# Editing a minibinder against aspartate kinase

The target is an alphaproteobacterial aspartate kinase, or possibly one domain of it.

Target sequence: MMKQNKPVRERRAMLAGMKPAPCTGSYVFCSTTDQEVIVAARERALAVFHEQEGVSFVLAKDVAVELGFDASMPMSRIVLGVYSALDGVGLTAGVATALAELGIPCNMIAAYHHDNVFIPEEMKELALSVLEALQYASSSIDGAE

Starting binder, 66 residues: NRMIQEGIKTAKETIADLKNEIDRLLGLIAVSGGKTKKDLEKELVGTFATSVRVQPILEDLQDLAQ

Modelled complex:
């Protein structure tokens, strides 16, 4: 086998082991420039990201509502059980491409320990099925080479 | 060689057919509800899983052709 396939095999192995784990509850992606809201939100946020336009948050839905954010697009969170790796190839791309090809909007947060997949709440069951199928199909092909 | 190139062509055609089937199913799902939608979603996931199994075969054949 030529070495040009190493990233493909590495991606396939990462997908085979990704172990999607659905979380309970709903999350809201939101942003503000209001300093009082920023102070109130940052200790309660799942994620905080500083942008030129303001501070962006991932908040539990009830917290987002409490702080006055638009919560009309709640997201479900699926955690990928495989640890994140800076030198890994293709896990994020494989997941994002699969969801996109099936018309499932997603946002991904690649945290230090795990990747997190956020998808519209009403599509949680479908998205989980897609990720489980991707994992299974990736593991059942390794011997065909 | 000719066998590898024929395999590449067949795999590409299979992937294209699977993509078209996915698009067809997505269109049906968009206007469906209840059990019909759930059954179509199962079919969608199965079609997708098949495409995932074909893709590495194509990539391995392309690698052999180099």
């Amino acid at each position: 086998m030529m070495k040009q396939n190493k990233p493909v095999r590495e991606r396939r192995a990462m997908l085979a082991g990704m172990k999607p784990a659905p979380c309970t509850g709903s999350y809201v992606f939101c942003s503000t420039t209001d300093q009082e809201v920023i102070v109130a939100a940052r200790e309660r946020a799942l994620a905080v990201f500083h942008e030129q336009e303001g501070v962006s948050f991932v908040l539990a839905k009830d917290v987002a509502v409490e702080l006055g954010f638009d919560a009309s697009m709640p997201m479900s969170r699926i955690v990928l059980g495989v640890y994140s790796a800076l030198d890994g190839v293709g896990l994020t791309a494989g997941v994002a491409t699969a969801l996109a090809e099936l018309g499932i909007p997603c946002n991904m947060i690649a945290a230090y320990h795990h990747d997190n997949v956020f998808i519209p709440e009403e599509m949680k069951e479908l998205a989980l099925s897609v990720l489980e199928a991707l994992q299974y199909a990736s593991s059942s092909i390794d011997g065909a080479e | 060689n000719r066998m590898i190139q024929e395999g590449i062509k067949t795999a590409k055609e299979t992937i294209a057919d699977l993509k078209n089937e996915i698009d067809r199913l997505l269109g049906l799902i968009a206007v469906s509800g209840g059990k019909t939608k759930k059954d179509l979603e199962k079919e969608l996931v199965g079609t997708f899983a098949t495409s995932v199994r074909v893709q590495p075969i194509l990539e391995d054949l392309q690698d052999l052709a180099q």

The site is largely helical, with the target's nonpolar Ala98, Leu102, Val130 and Leu134 in one region and its positively charged Arg11 and Arg12 in another. Nothing here is assayed: all structures and binding effects are a model's predictions.

Each mutant is made from, and compared with, the best design so far, called the parent sequence. Residues belong to the binder unless marked as the target's.

## p.Leu44Asn, p.Glu59Gln, p.Asp63His

In helix 2, Leu44 rests on target Leu102, while Glu59 and Asp63 graze the target's N-terminal stretch. What happens when the leucine turns polar and both acids go?

The mutant comes out far behind in the prediction, with no reliable placement. Losing a nonpolar contact may contribute.

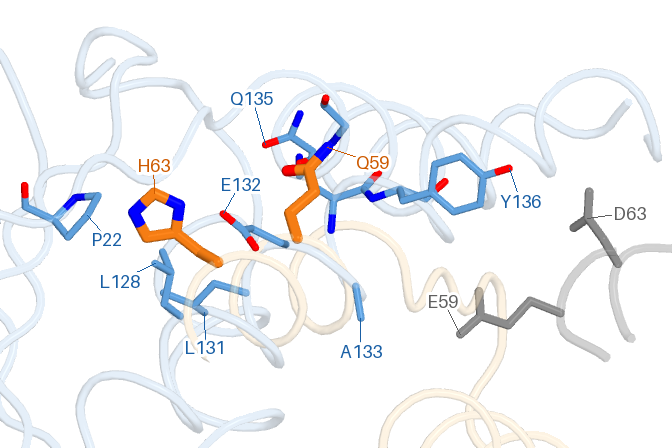
Edits p.Asp63His and p.Glu59Gln overlaid on the parent pose, with old side chains gray, new ones orange and target residues, including Leu15 and Tyr136, blue. These views use one predicted model apiece and draw its polar contacts as dashes; the text follows the consensus of the predictions, so the two can differ.

## p.Ile22Arg, p.Arg53Met, p.Asp60His

Ile22 in helix 1 meets target Leu102, Arg53 meets target Ala137 and Ile141, and Asp60 lacks a steady partner. How does rearranging their charges fare?

It is predicted to diminish binding. Arg22 still meets target Leu102, Met53 touches target Ala137 and Ser140, and His60 is free, so the contacts explain little.

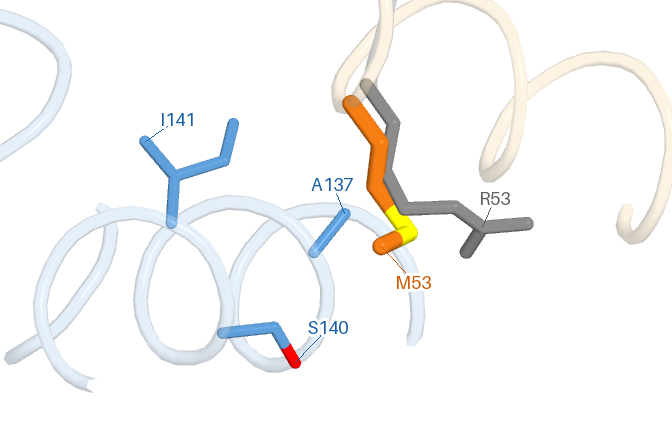
Edit p.Arg53Met beside target Ala137, Ser140 and Ile141.

## p.Glu59Asp, p.Asp63Asn, p.Gln66Leu

Glu59 and Asp63 only brush the target, and terminal Gln66 has no lasting contact. Does editing this end matter?

The edits are predicted to be tolerated, but are not kept. Contacts remain faint or absent, which probably explains the tie.

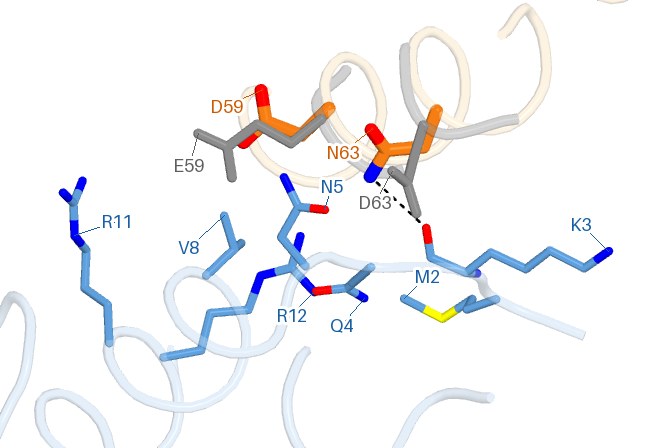
Edits p.Asp63Asn and p.Glu59Asp with target Lys3, Asn5, Val8 and Arg12.

## p.Leu26Lys, p.Pro56Asn

Leu26 in helix 1 lies against target Leu102, and Pro56 in helix 2 against target Arg12 and Ile141. What do polar replacements do?

They are predicted to boost binding, and this becomes the parent sequence. Lys26 keeps the leucine contact and hydrogen-bonds to the backbone of target Glu101. Asn56 hydrogen-bonds to target Arg12 through backbone and side chain, while Glu59 and Asp60 gain salt bridges to target Arg11 and Arg12, respectively. Removing proline may let the helix present its acids better, though neither edit is tested alone.

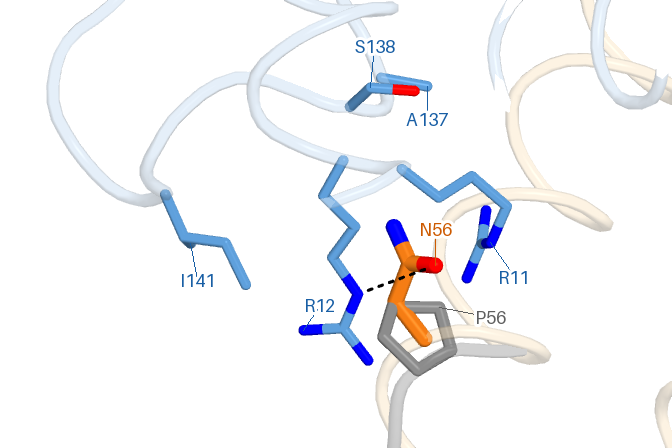
Edit p.Pro56Asn with target Arg11, Arg12 and Ile141.

## p.Phe48Ile, p.Val52Phe

Phe48 nestles among target Ala98, Leu102, Val130 and Leu134, and Val52 touches target Leu134 and Ala137. What if the ring moves one helical turn along?

Predicted binding is greatly diminished. Ile48 reaches only target Glu101 and Leu102. Phe52 covers target Ala98, Leu134 and Ala137, but apparently cannot replace the original packing.

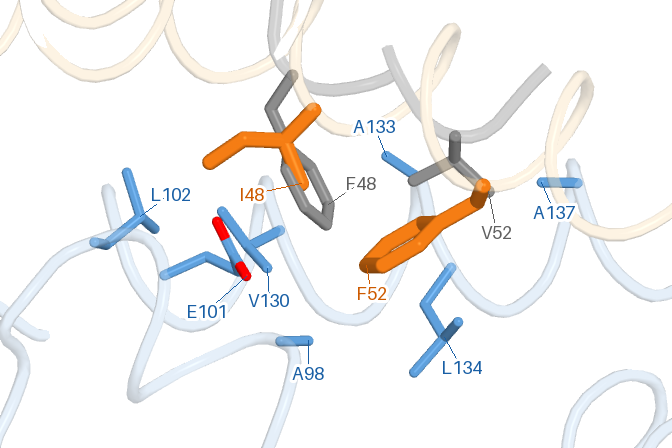
Edits p.Phe48Ile and p.Val52Phe with target Ala98, Leu102 and Leu134.

## p.Val45Tyr, p.Asn56Glu, p.Glu59Gln

Val45 touches target Ser129, Asn56 bonds to target Arg12, and Glu59 pairs with both target arginines. What follows from adding a ring and relocating the acid?

The combination is predicted to be severely damaging, and no dependable pose emerges. Crowding by tyrosine and lost salt bridges are both plausible causes.

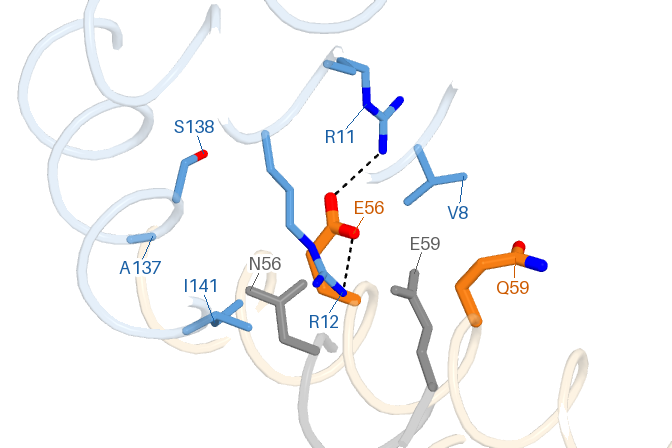
Edits p.Asn56Glu and p.Glu59Gln with target Val8, Arg11 and Arg12.

## p.Lys26His, p.Leu44Ile, p.Glu59Tyr

Lys26 and Leu44 share target Leu102, and Glu59 bridges to the target arginines. How do histidine, isoleucine and tyrosine compare?

They come out behind in the prediction. His26 and Ile44 preserve their predecessors' contacts, whereas Tyr59 leans on target Val8, making the missing salt bridges the likeliest cost.

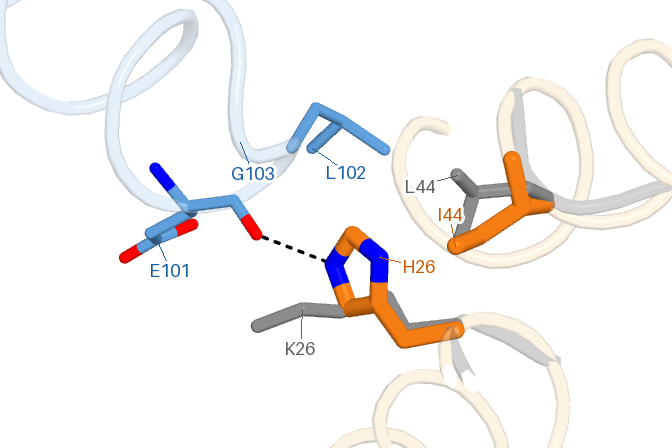
Edits p.Lys26His and p.Leu44Ile near target Glu101 and Leu102, with the parent overlaid on the new pose.

## p.Asp23Glu, p.Arg53Phe

Asp23 in helix 1 has no regular partner, and Arg53 rests on target Ala137. Do a longer acid and a ring change anything?

Predicted binding is essentially unchanged, and the parent sequence stays. Glu23 skims target Glu101 and Phe53 skims target Ala137, suggesting peripheral positions.

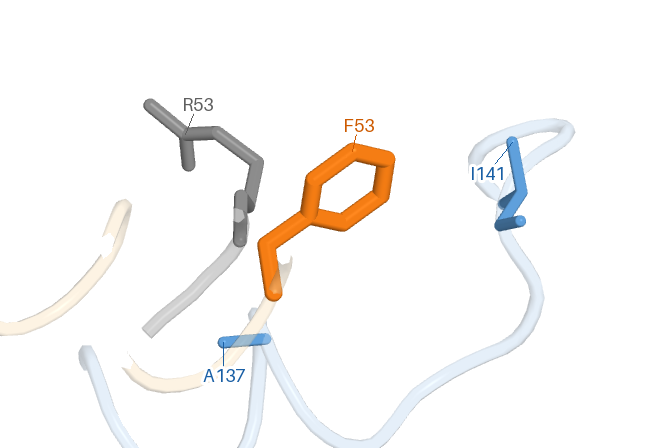
Edit p.Arg53Phe with target Ala137 and Ile141.

## p.Glu41Asp, p.Val45Phe, p.Phe48Trp

Glu41 touches target Leu126, Val45 target Ser129, and Phe48 the nonpolar patch. What comes of shortening the first and enlarging the others?

The prediction puts this mutant far behind. Phe45 and Trp48 reach more of the target, and Trp48 hydrogen-bonds to target Glu101, but positions 26, 41, 52 and 53 lose contacts. The bulk may wedge the surfaces apart.

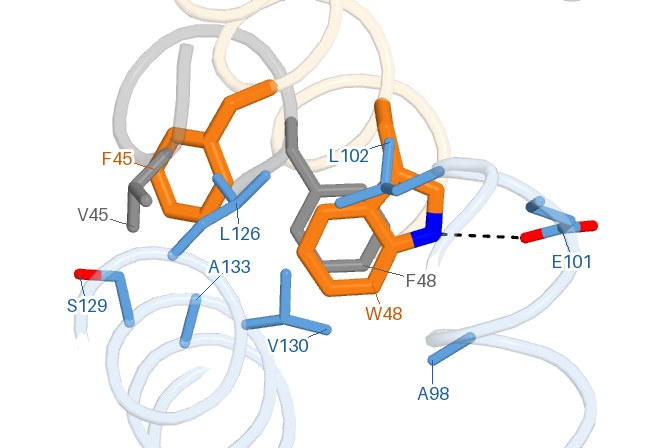
Edits p.Phe48Trp and p.Val45Phe with target Glu101, Leu102, Ser129 and Val130.

## p.Asn56Val, p.Asp60Tyr

Asn56 and Asp60 hold target Arg12 by hydrogen bonds and a salt bridge. How do greasier residues do here?

They are predicted to be tolerated, without displacing the parent sequence. Both meet target Ile141, Val56 still touches target Arg12, and Arg53 gains hydrogen bonds to the target backbone. These contacts may offset the lost polar bonds.

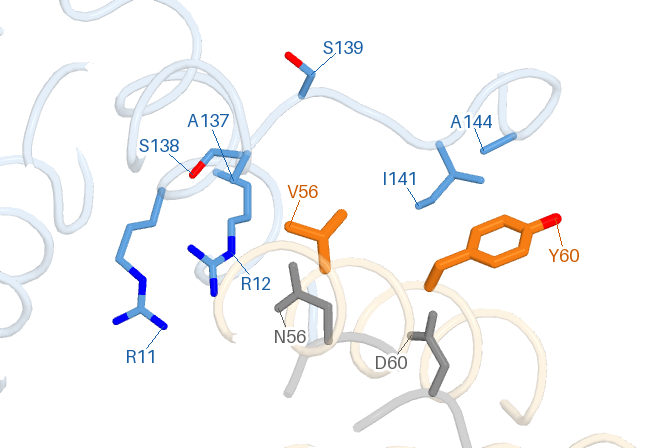
Edits p.Asn56Val and p.Asp60Tyr with target Arg12 and Ile141.

## p.Phe48Tyr, p.Asp60Trp

Phe48 sits in the nonpolar patch, and Asp60 pairs with target Arg12. What do an added hydroxyl and an indole bring?

They are predicted to diminish binding sharply. Tyr48 misses target Leu134, Trp60 finds no stable partner, and Asn56 loses its hydrogen bonds to target Arg12. Either a poorly accommodated hydroxyl or the disrupted polar network could be responsible.

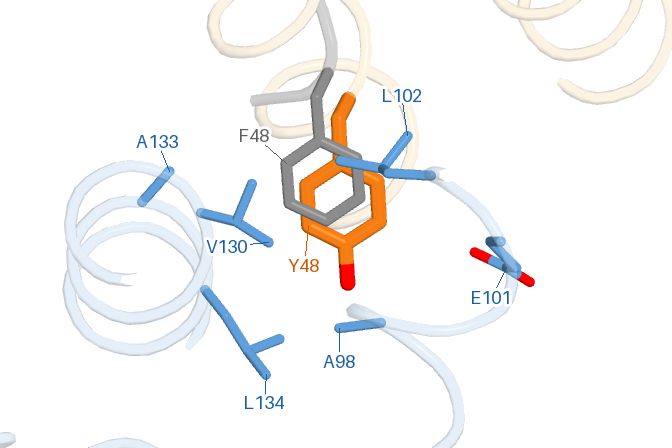
Edit p.Phe48Tyr with target Ala98, Leu102, Val130 and Leu134.

## p.Val45Leu, p.Phe48Ser, p.Asn56Arg

Val45 meets target Ser129, Phe48 the nonpolar patch, and Asn56 target Arg12. Where do leucine, serine and arginine leave the design?

It falls far behind in the prediction and cannot be placed with confidence. Serine probably leaves the patch uncovered, and Arg56 may repel target Arg12.

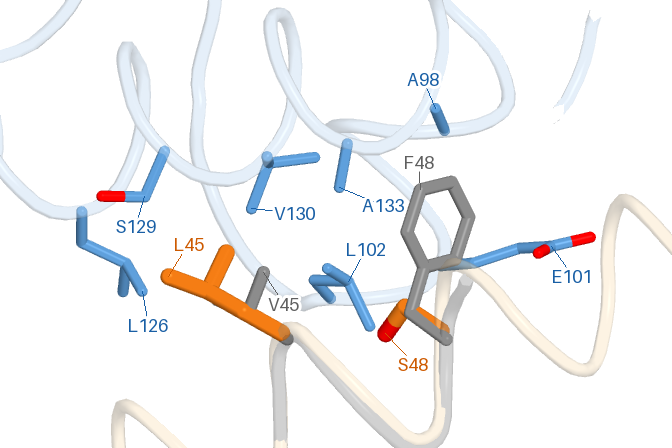
Edits p.Phe48Ser and p.Val45Leu overlaid on the parent pose, with target Leu102, Ser129 and Val130.

## p.Arg53Val, p.Asn56Met, p.Asp60Trp

Arg53 touches target Ala137, while Asn56 and Asp60 engage target Arg12. What if all three turn hydrophobic?

This is predicted to be highly damaging. Val53 retains its contact and Met56 lies against target Arg12, Ser138 and Ile141, but Trp60 is unpartnered and even Glu59 loses its bridge to target Arg12. Here the new packing seemingly cannot repay the polar losses.

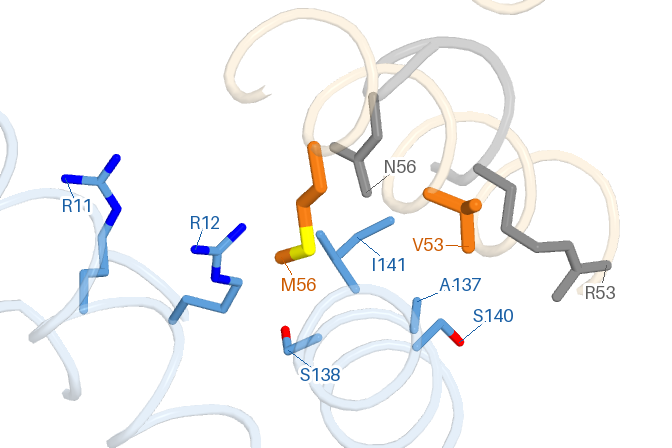
Edits p.Asn56Met and p.Arg53Val with target Arg12, Ala137 and Ile141.

## p.Leu44Pro, p.Glu59Met, p.Asp60Glu

Leu44 contacts target Leu102, and the two acids pair with the target arginines. How do proline, methionine and a longer acid fare?

Binding is predicted to diminish steeply, with no trustworthy pose. Proline may distort helix 2, and methionine cannot form salt bridges.

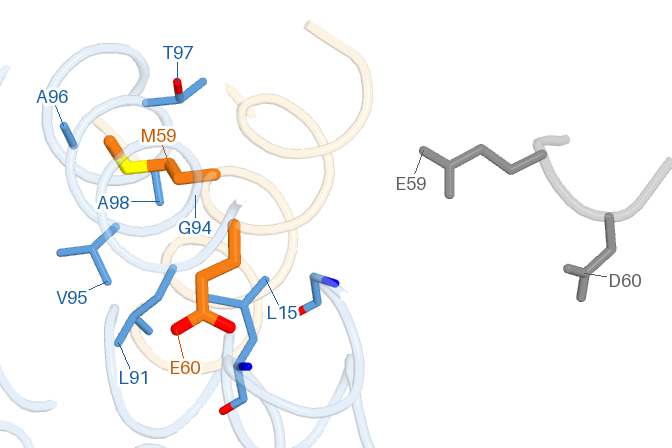
Edits p.Asp60Glu and p.Glu59Met overlaid on the parent pose, with target Arg11, Leu15 and Val95.

## p.Ala49Gln, p.Arg53Met, p.Ile57Lys

Along helix 2, Ala49 grazes target Ala133 and Ala137, Arg53 touches the latter, and Ile57 has no steady contact. What do glutamine, methionine and lysine do here?

The mutant comes out ahead in the prediction and becomes the parent sequence. Gln49 settles against target Ala133 and Tyr136, Met53 keeps target Ala137, and Lys57 brushes target Glu145. Glutamine's longer reach may help, but the credit cannot be divided among the edits.

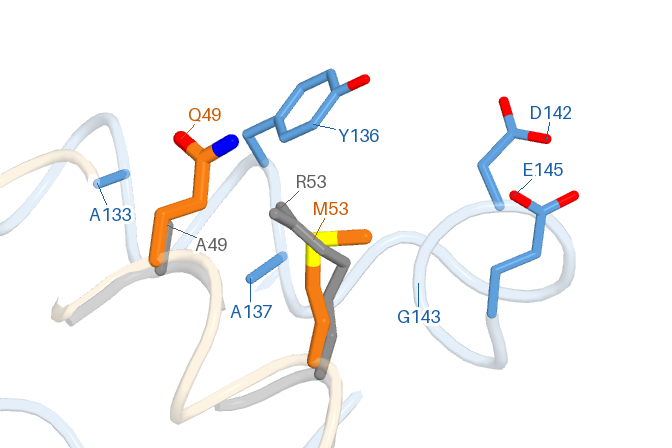
Edits p.Arg53Met and p.Ala49Gln with target Ala133, Tyr136 and Ala137.

## p.Phe48Val, p.Glu59Gln

Phe48 spans the nonpolar patch, and Glu59 pairs with target Arg11 and Arg12. What happens when one shrinks and the other turns neutral?

The pair is predicted to be very damaging. Val48 reaches only target Leu102, and Gln59 rests on target Val8. Ile22 loses its packing and Asn56 a hydrogen bond, suggesting that both regions loosen.

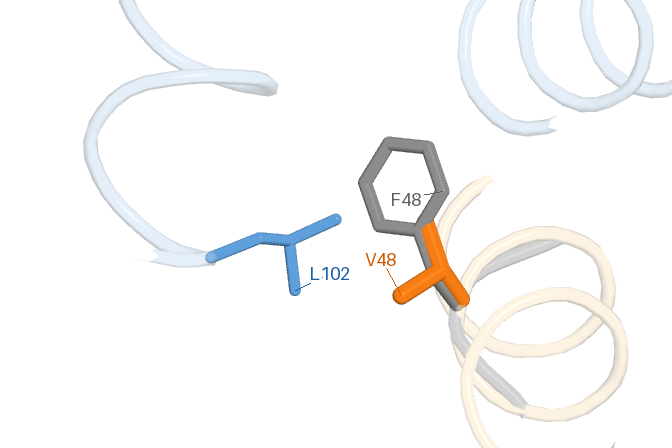
Edit p.Phe48Val beside target Leu102, with the parent overlaid on the new pose.

## The design with p.Leu26Lys, p.Ala49Gln, p.Arg53Met, p.Pro56Asn and p.Ile57Lys

The best design overall is: NRMIQEGIKTAKETIADLKNEIDRLKGLIAVSGGKTKKDLEKELVGTFQTSVMVQNKLEDLQDLAQ

It comes out far ahead of the start in the prediction, with a confidently modelled interface.

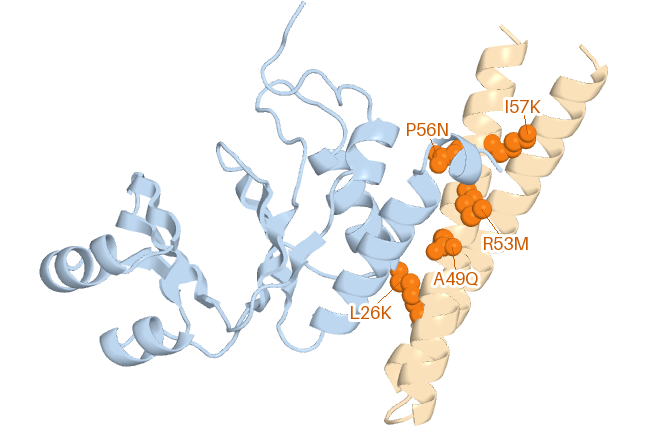
The final complex, with the target pale blue, the binder pale orange and edited side chains as orange spheres.

What does this target want from a binder? The predictions favor phenylalanine at position 48 against target Ala98, Leu102, Val130 and Leu134, supported by aliphatic Ile22, Leu44, Val45 and Val52. Around that core, they favor long polar side chains that also pack, as Lys26 and Gln49 do. Facing the target arginines, they favor an acid at 59, with Asn56 and Asp60, although valine and tyrosine together can replace that pair. Position 53 appears permissive.

The predictions argue against replacing Phe48, removing the charge at 59, or introducing larger residues at 45, asparagine or proline at 44, or tryptophan at 60. Each warning rests on mutants carrying several edits.